# Mutating a helical minibinder against a Psychroserpens Ig-like domain protein

A tryptophan on a β-strand marked the binding site, amid aliphatic side chains and loops bearing charged residues. The target was an alpha amylase N-terminal Ig-like domain-containing protein from Psychroserpens, and the binder was an 82-residue minibinder. All structures and binding outcomes were computed, and none was measured.

Target sequence: MKKNVTIILVSVFITLSFSCKQNVNNVTTINEDTFEVNAENEKIKLAVKEAQETLDYFIEELSKHAKDTNYWFVVKTKFESADYNEHMWVSTLGFDTNHFTGILINEPYWVQNVSIGDTVKIIRTDIEDWVITNDVKQISEGDFTEKYLFEEQ

Starting binder: MSEETVLKGEDIKIIVQTLASDYLKLLLDLDEDEPIPEEDFEKLKKAVTERMPPKVKEQFKGEKLEDFVYSIIKLAIRFHGR

This is the structural model for those sequences.
């Protein structure tokens, strides 16, 4: 097993803020695939919707298994800087009222105001996807972005 | 947040910060599109495990710490660039 980190690709959420300036680098690659970008945006919207609709289940499981080191509770959210937005994953440690606290587990490619390993707080309404895993129990749940994108391919 | 949850957070910080440095080094040494060799996973696992504070090592009791470290390496790879 060598390489390649085919999972290196930065997840691009160019979609949900009409007030956001489009990232110029992303725009130059989209011209030929405008219809595919629109279809992917709709699938991402469905994934976000399902993640939000099921988030109470995620929160309940996080509370139940907070001390179990075999369980991982990971959420995806947008990080913004002055010129760029970047959608990254956070390993959550807990939830209090309306916020997750967790550790950023992606190294930012674009944004400059956070780094891998930072402790972050995320309001629950900003969650775009979630994953629960436990390899010992063979649990793998959520990952709605992959579910919707993969099912069409 | 309990004391045990805080310790888990500190463990994750150390692991991912160590991986960020060593992970970039591995990427620079690898051809594009090649999988990471199992030998490099073992090197990362061993290096990170040895750098954990003694308090954390005592809490995980040896072999379980290596499993925890391995799980974070798998998470970092699974979610890298996604």
């Amino acid at each position: 097993m060598k390489k390649n980190v085919t999972i290196i690709l930065v997840s691009v959420f160019i979609t949900l803020s009409f007030s956001c300036k489009q990232n110029v680098n992303n725009v130059t690659t989209i011209n030929e695939d405008t219809f595919e970008v629109n279809a992917e945006n709709e699938k991402i919207k469905l994934a976000v919707k399902e993640a939000q609709e099921t988030l109470d289940y995620f929160i309940e499981e996080l509370s139940k298994h907070a001390k179990d080191t075999n369980y991982w509770f990971v959420v995806k959210t947008k990080f913004e800087s002055a010129d760029y937005n970047e959608h990254m994953w956070v390993s959550t440690l807990g939830f209090d009222t309306n916020h997750f606290t967790g550790i950023l587990i992606n190294e930012p490619y674009w944004v400059q105001n956070v780094s891998i390993g930072d402790t972050v707080k995320i309001i629950r309404t900003d969650i775009e996807d979630w994953v629960i895993t436990n390899d010992v129990k063979q649990i793998s749940e959520g990952d709605f972005t992959e579910k919707y994108l993969f099912e069409e391919q | 947040m309990s004391e045990e949850t805080v310790l888990k957070g500190e463990d994750i910080k150390i692991i991912v910060q160590t991986l960020a440095s060593d992970y970039l080094k591995l990427l620079l040494d690898l051809d594009e599109d090649e999988p990471i060799p199992e030998e490099d996973f073992e090197k990362l696992k061993k290096a990170v495990t040895e750098r954990m504070p003694p308090k954390v090592k005592e809490q995980f009791k040896g072999e379980k710490l290596e499993d925890f470290v391995y799980s974070i390496i798998k998470l970092a790879i699974r979610f890298h660039g996604r």

Binder helices 1 and 4 met at target W72. Helix 1 also lay along target L93, I103, I105 and I116, while the binder's C-terminal end reached target D143 and E146. Each round mutated the parent sequence, the best design up to that point.

## Round 1: Q59R and F79L

Q59R and F79L seemed to help predicted binding greatly. In helix 4, F79 had packed against target V74, W89, I105 and V131, with a backbone hydrogen bond to N106. L79 kept V74 and W89, and its backbone bonded to W89 instead. The pose shifted, and binder S71 gained a hydrogen bond to target W72. The smaller leucine may have let the helix settle better, although Q59R, in helix 3 and without steady target contact, was not tested separately. Both mutations were carried forward.

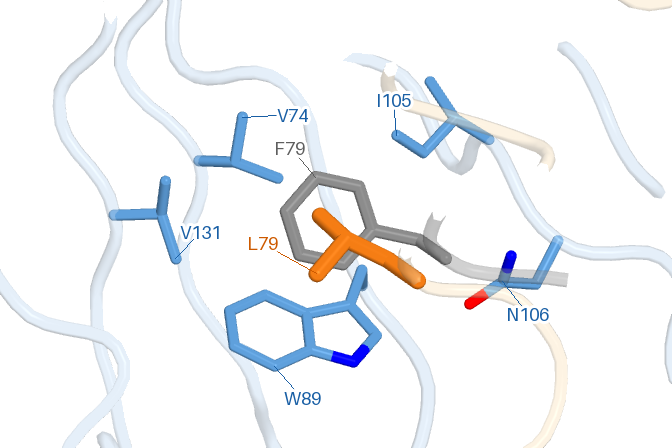
F79L beside target V74, W89, I105, N106 and V131, with the old side chain gray, the new one orange and the target blue. Only one of the repeated predictions is pictured each time, with dashes for its possible hydrogen bonds; the text follows the consensus of the predictions, so the two can differ.

## Round 2: E4Q and I12A

The predicted effect of E4Q and I12A on affinity was strongly detrimental, and no reliable pose emerged. In helix 1, E4 had formed a salt bridge with target K67, and I12 had packed against target W72 and I103. Glutamine removed the charge and alanine most of the hydrophobic bulk, so either could have been responsible.

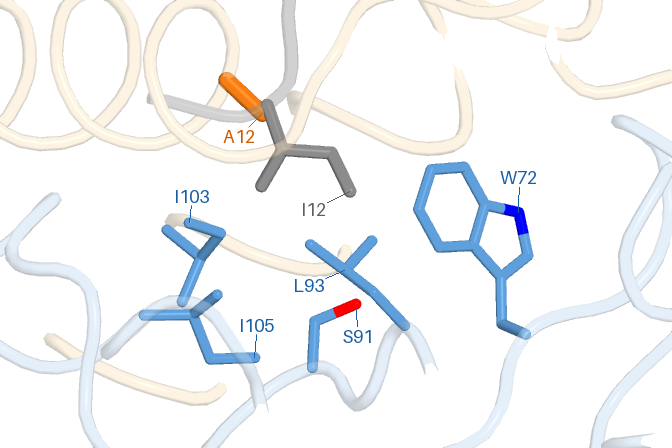
I12A near target W72 and I103.

## Round 3: K13T and Q17M

K13T and Q17M brought a steep decline in modelled affinity from the parent sequence, leaving the binder's placement uncertain. In helix 1, K13 had rested on target G117, and Q17 had hydrogen-bonded to the backbone of target I116. Threonine is short and less suited to helices, and methionine cannot reproduce glutamine's hydrogen bonding.

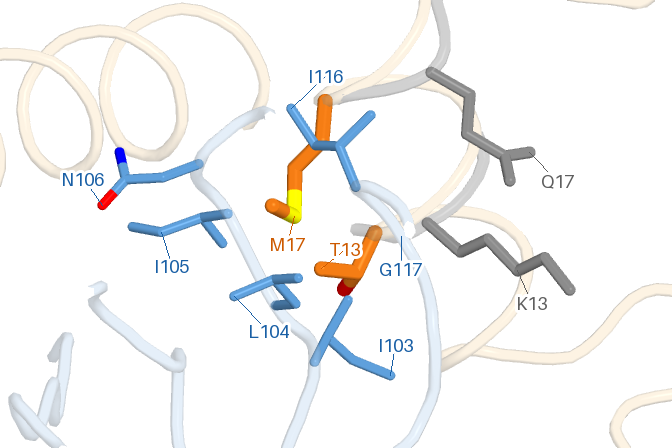
K13T and Q17M near target I116 and G117.

## Round 4: G9A and V16L

With G9A and V16L swapped into helix 1, the design became a weaker predicted binder. G9 had only grazed target L93 and I103, whereas A9 packed on L93. V16 had contacted target I105 and I116, and L16 traded I116 for I103. Binder M1 lost target L93, and binder K8 lost target W72 and its backbone partner Y71. The added bulk may have disturbed the seating of the helix.

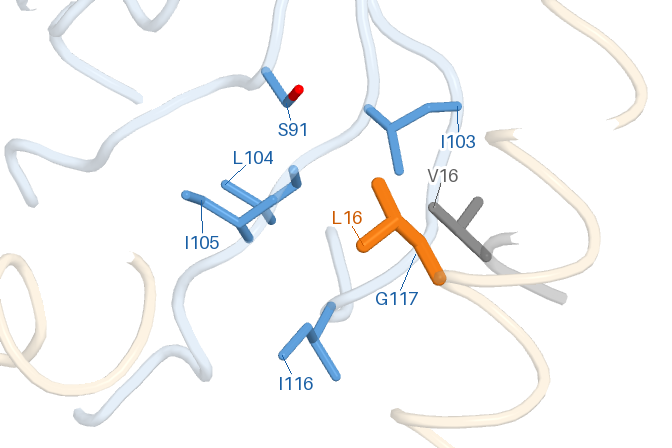
V16L among target I103, I105 and I116.

## Round 5: T5I and A76L

T5I and A76L appeared to help computed binding. In helix 1, T5 had touched target L93 alone, while I5 also reached A66 and K67. In helix 4, L76 packed against target I105, which A76 had merely brushed. Both plausibly buried more nonpolar surface.

The pose shifted, with binder K8 leaving target W72 and moving its hydrogen bond from the backbone of Y71 to that of A66. Binder M1 lost target T101. Both mutations joined the parent sequence.

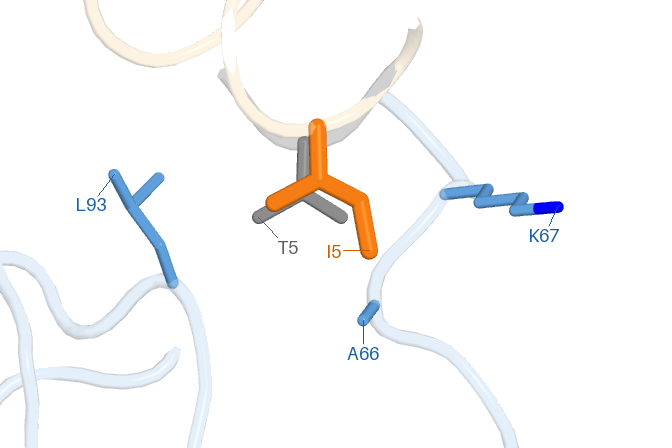
T5I beside target A66, K67 and L93.

## Round 6: L28F and R82E

The expected effect of L28F and R82E on affinity was severely detrimental, with no dependable pose. The terminal R82 had formed salt bridges with target D143 and E146, and backbone hydrogen bonds with target K76 and W89. Glutamate would probably be repelled by those acids. L28, in helix 1, had no steady target contact, but a phenylalanine there could have strained the fold.

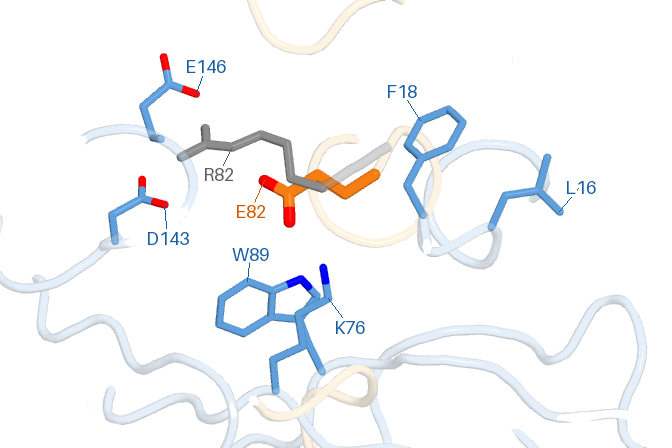
R82E near target K76, W89, D143 and E146.

## Round 7: K8R and L79E

Predicted affinity fell far below the parent sequence with K8R and L79E, and the complex could not be modelled confidently. K8 had bonded to the backbone of target A66, which arginine could in principle also do. L79 had packed against target V74 and W89, so burying a carboxylate there was the likelier cause.

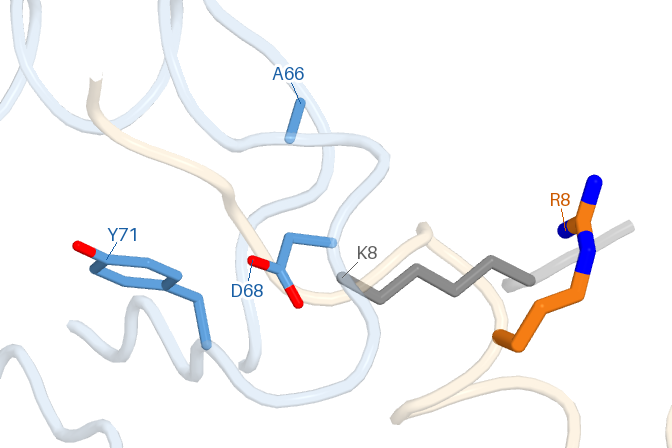
K8R near target A66, D68 and Y71.

## Round 8: G9Y and K25W

Introducing G9Y and K25W into helix 1 gave a much weaker predicted binder with no trustworthy pose. G9 had lain just at target L93 and I103, where a tyrosine ring may have lacked room. K25 had scarcely reached target E107, and tryptophan replaced its complementary charge with more bulk.

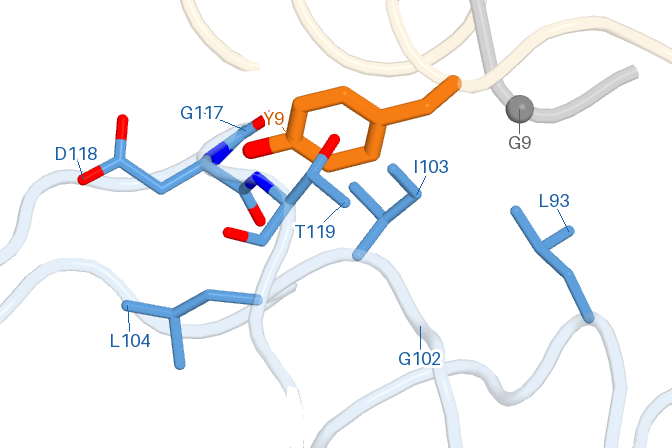
G9Y near target L93 and I103.

## Round 9: F60Y and I72L

F60Y and I72L seemed to help modelled binding. In helix 3, Y60 lightly touched target T69, whereas F60 had made no steady contact. In helix 4, binder L72 packed against target W72, as the isoleucine had, and the pose shifted. Leucine suits helices better and may have fitted the indole more comfortably, but the contacts explained little of the gain. Both mutations were retained.

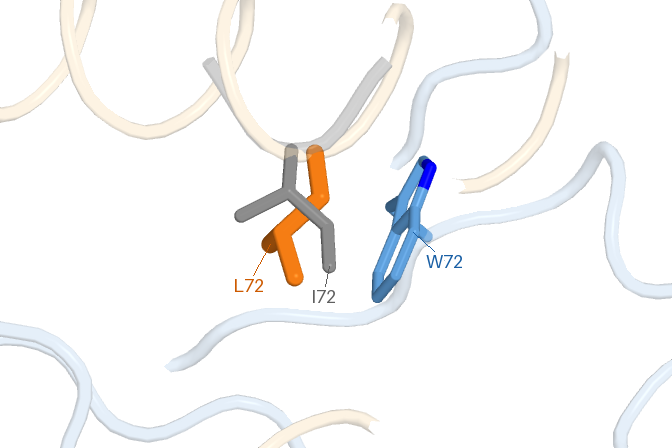
Binder I72L against target W72.

## Round 10: L30F and R78Q

The computed effect of L30F and R78Q on affinity was highly detrimental, and the pose became unreliable. In helix 4, R78 had made a salt bridge with target D143 and a hydrogen bond with target S140. The shorter, neutral glutamine could not supply that charge pairing. L30 lay in a loop without steady target contact, so any effect there was presumably indirect.

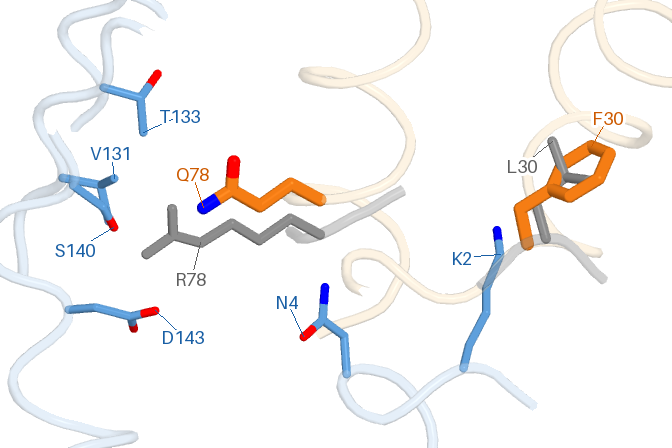
R78Q and L30F, with target residues including S140 and D143.

## Round 11: P35E and I73V

P35E and I73V produced a decline in expected affinity from the parent sequence. Neither the loop position nor the helix 4 position engaged the target steadily, before or after, so the contacts offered no explanation. A looser loop or poorer internal packing was possible.

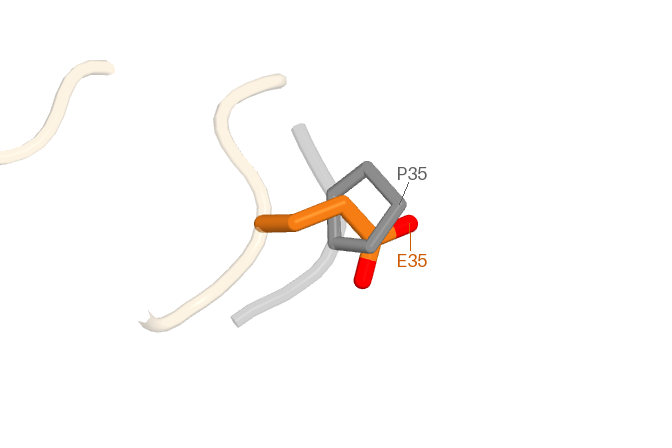
P35E, with no target residue close enough to be drawn.

## Round 12: Q17E and Y23K

With Q17E and Y23K in helix 1, the design was predicted to bind about as well as the parent sequence. E17 lost the hydrogen bond to the backbone of target I116, since a carboxylate cannot donate one, and only skimmed I116 and G117. Position 23 had no steady target contact as either residue. Binder K25 gained a salt bridge with target E107, perhaps offsetting the loss. Neither mutation was kept.

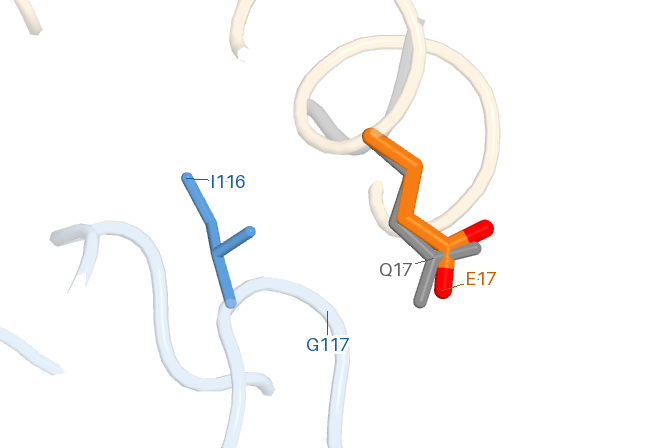
Q17E beside target I116 and G117.

## Round 13: Q17E and G81R

Q17E and G81R appeared to hurt predicted binding badly, and no convincing pose was found. Q17 had engaged target I116 and G117, but its replacement had been tolerated alongside Y23K, which pointed toward G81R. G81 made no steady target contact, yet its flexibility may have helped the terminal loop position binder R82.

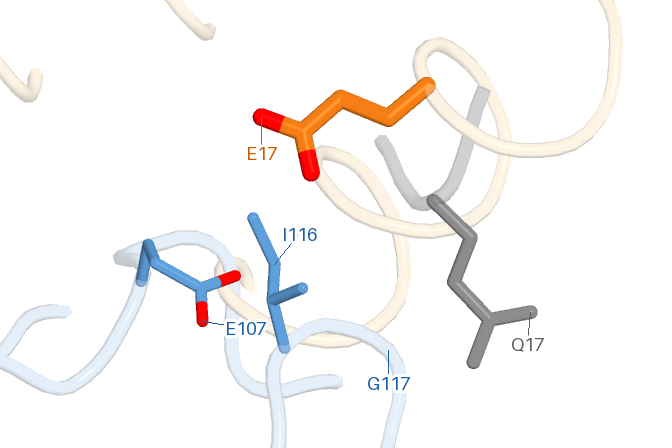
Q17E near target E107, I116 and G117.

## Round 14: G9T and L75V

The modelled effect of G9T and L75V on affinity was sharply detrimental, with no well-defined pose. In helix 4, L75 had packed against target W72, which the shorter valine might not reach. Threonine added a branched side chain close to target L93 and I103. Every replacement of G9 had accompanied a predicted loss, consistent with tight space, although none was tested alone.

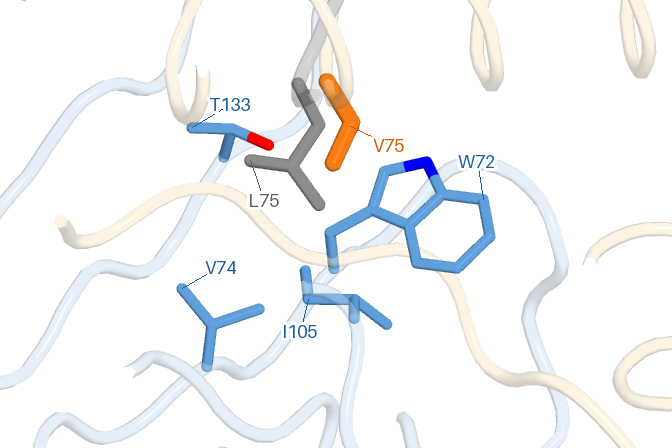
L75V near target W72, V74 and I105.

## Round 15: L24R and L76I

L24R and L76I showed essentially no departure from the parent sequence in predicted affinity. In helix 1, R24 turned a packing contact with target E107 into a salt bridge, while binder I76 largely withdrew from target I105. Binder K8 gained target L93, and binder Q17 lost its packing on target G117. Gains and losses may have cancelled, and the parent sequence stayed.

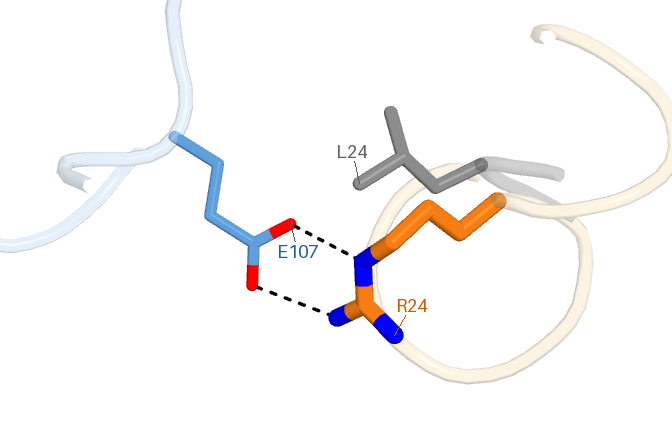
L24R beside target E107.

## Round 16: I12F and F68T

Swapping in I12F and F68T left a far weaker binder in the prediction. F12 kept target W72 and I103 and added S91, while T68, in helix 4, kept W72 but lost T69. The pose shifted, bringing binder L7 onto target T69 and binder V16 onto target I103. However, binder K8 and Q17 lost their hydrogen bonds to the target backbone, and binder M1 left target L93. Redistributing bulk around the tryptophan may have displaced helix 1.

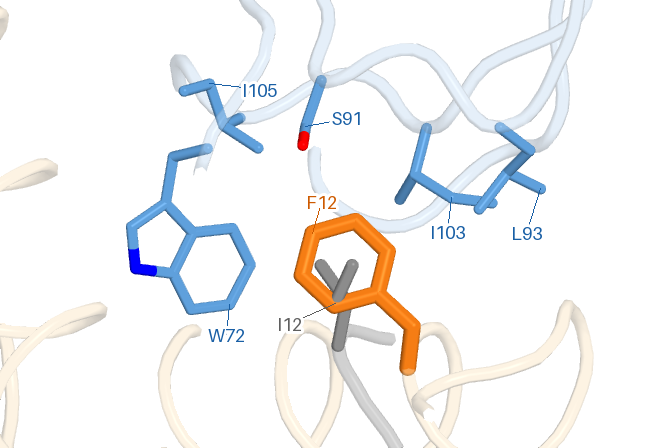
I12F among target W72, S91 and I103.

## Round 17: L28I and E32N

L28I and E32N seemed to hurt computed binding greatly. Neither position, in helix 1 and the following loop, held a steady target contact before or after. The pose shifted and binder Q17 lost its packing on target G117, which hardly explained so large a drop.

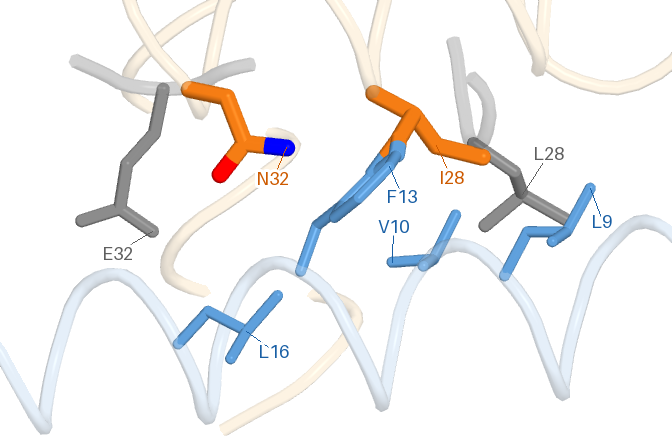
L28I and E32N, with target L9, V10, F13 and L16.

## The final design and the target's preferences

The best design came from round 9 and carried T5I, Q59R, F60Y, I72L, A76L and F79L. It was predicted to bind far better than the starting binder, with a confidently modelled interface.

Final binder: MSEEIVLKGEDIKIIVQTLASDYLKLLLDLDEDEPIPEEDFEKLKKAVTERMPPKVKERYKGEKLEDFVYSLIKLLIRLHGR

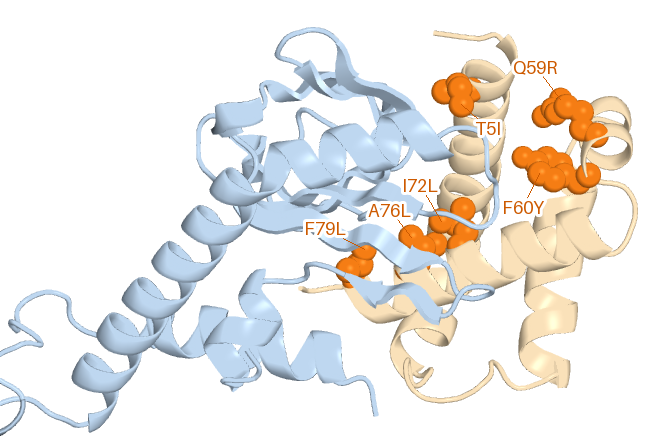
The final complex, with the target pale blue, the binder pale orange and the side chains that differ from the start as orange spheres.

Because mutations came in pairs, preferences at single positions remained inferences. The predictions favored a hydrophobic center, with binder I12, F68, L72 and L75 around target W72 and a hydrogen bond to it from binder S71. Aliphatic side chains extended this surface: binder I5 on target A66 and L93, V16 on target I105 and I116, L76 on target I105, and L79 on target V74 and W89.

At the edge, the predictions favored positive charge at binder 78 and 82, facing target D143 and E146. Binder K8 and Q17 donated hydrogen bonds to the target backbone, although the Q17 bond appeared dispensable in one pairing. They disfavored designs that enlarged binder G9 or G81, resized I12, shrank F68 or L75, placed an acid at 79 or 82, or replaced L28 despite its lack of steady target contact.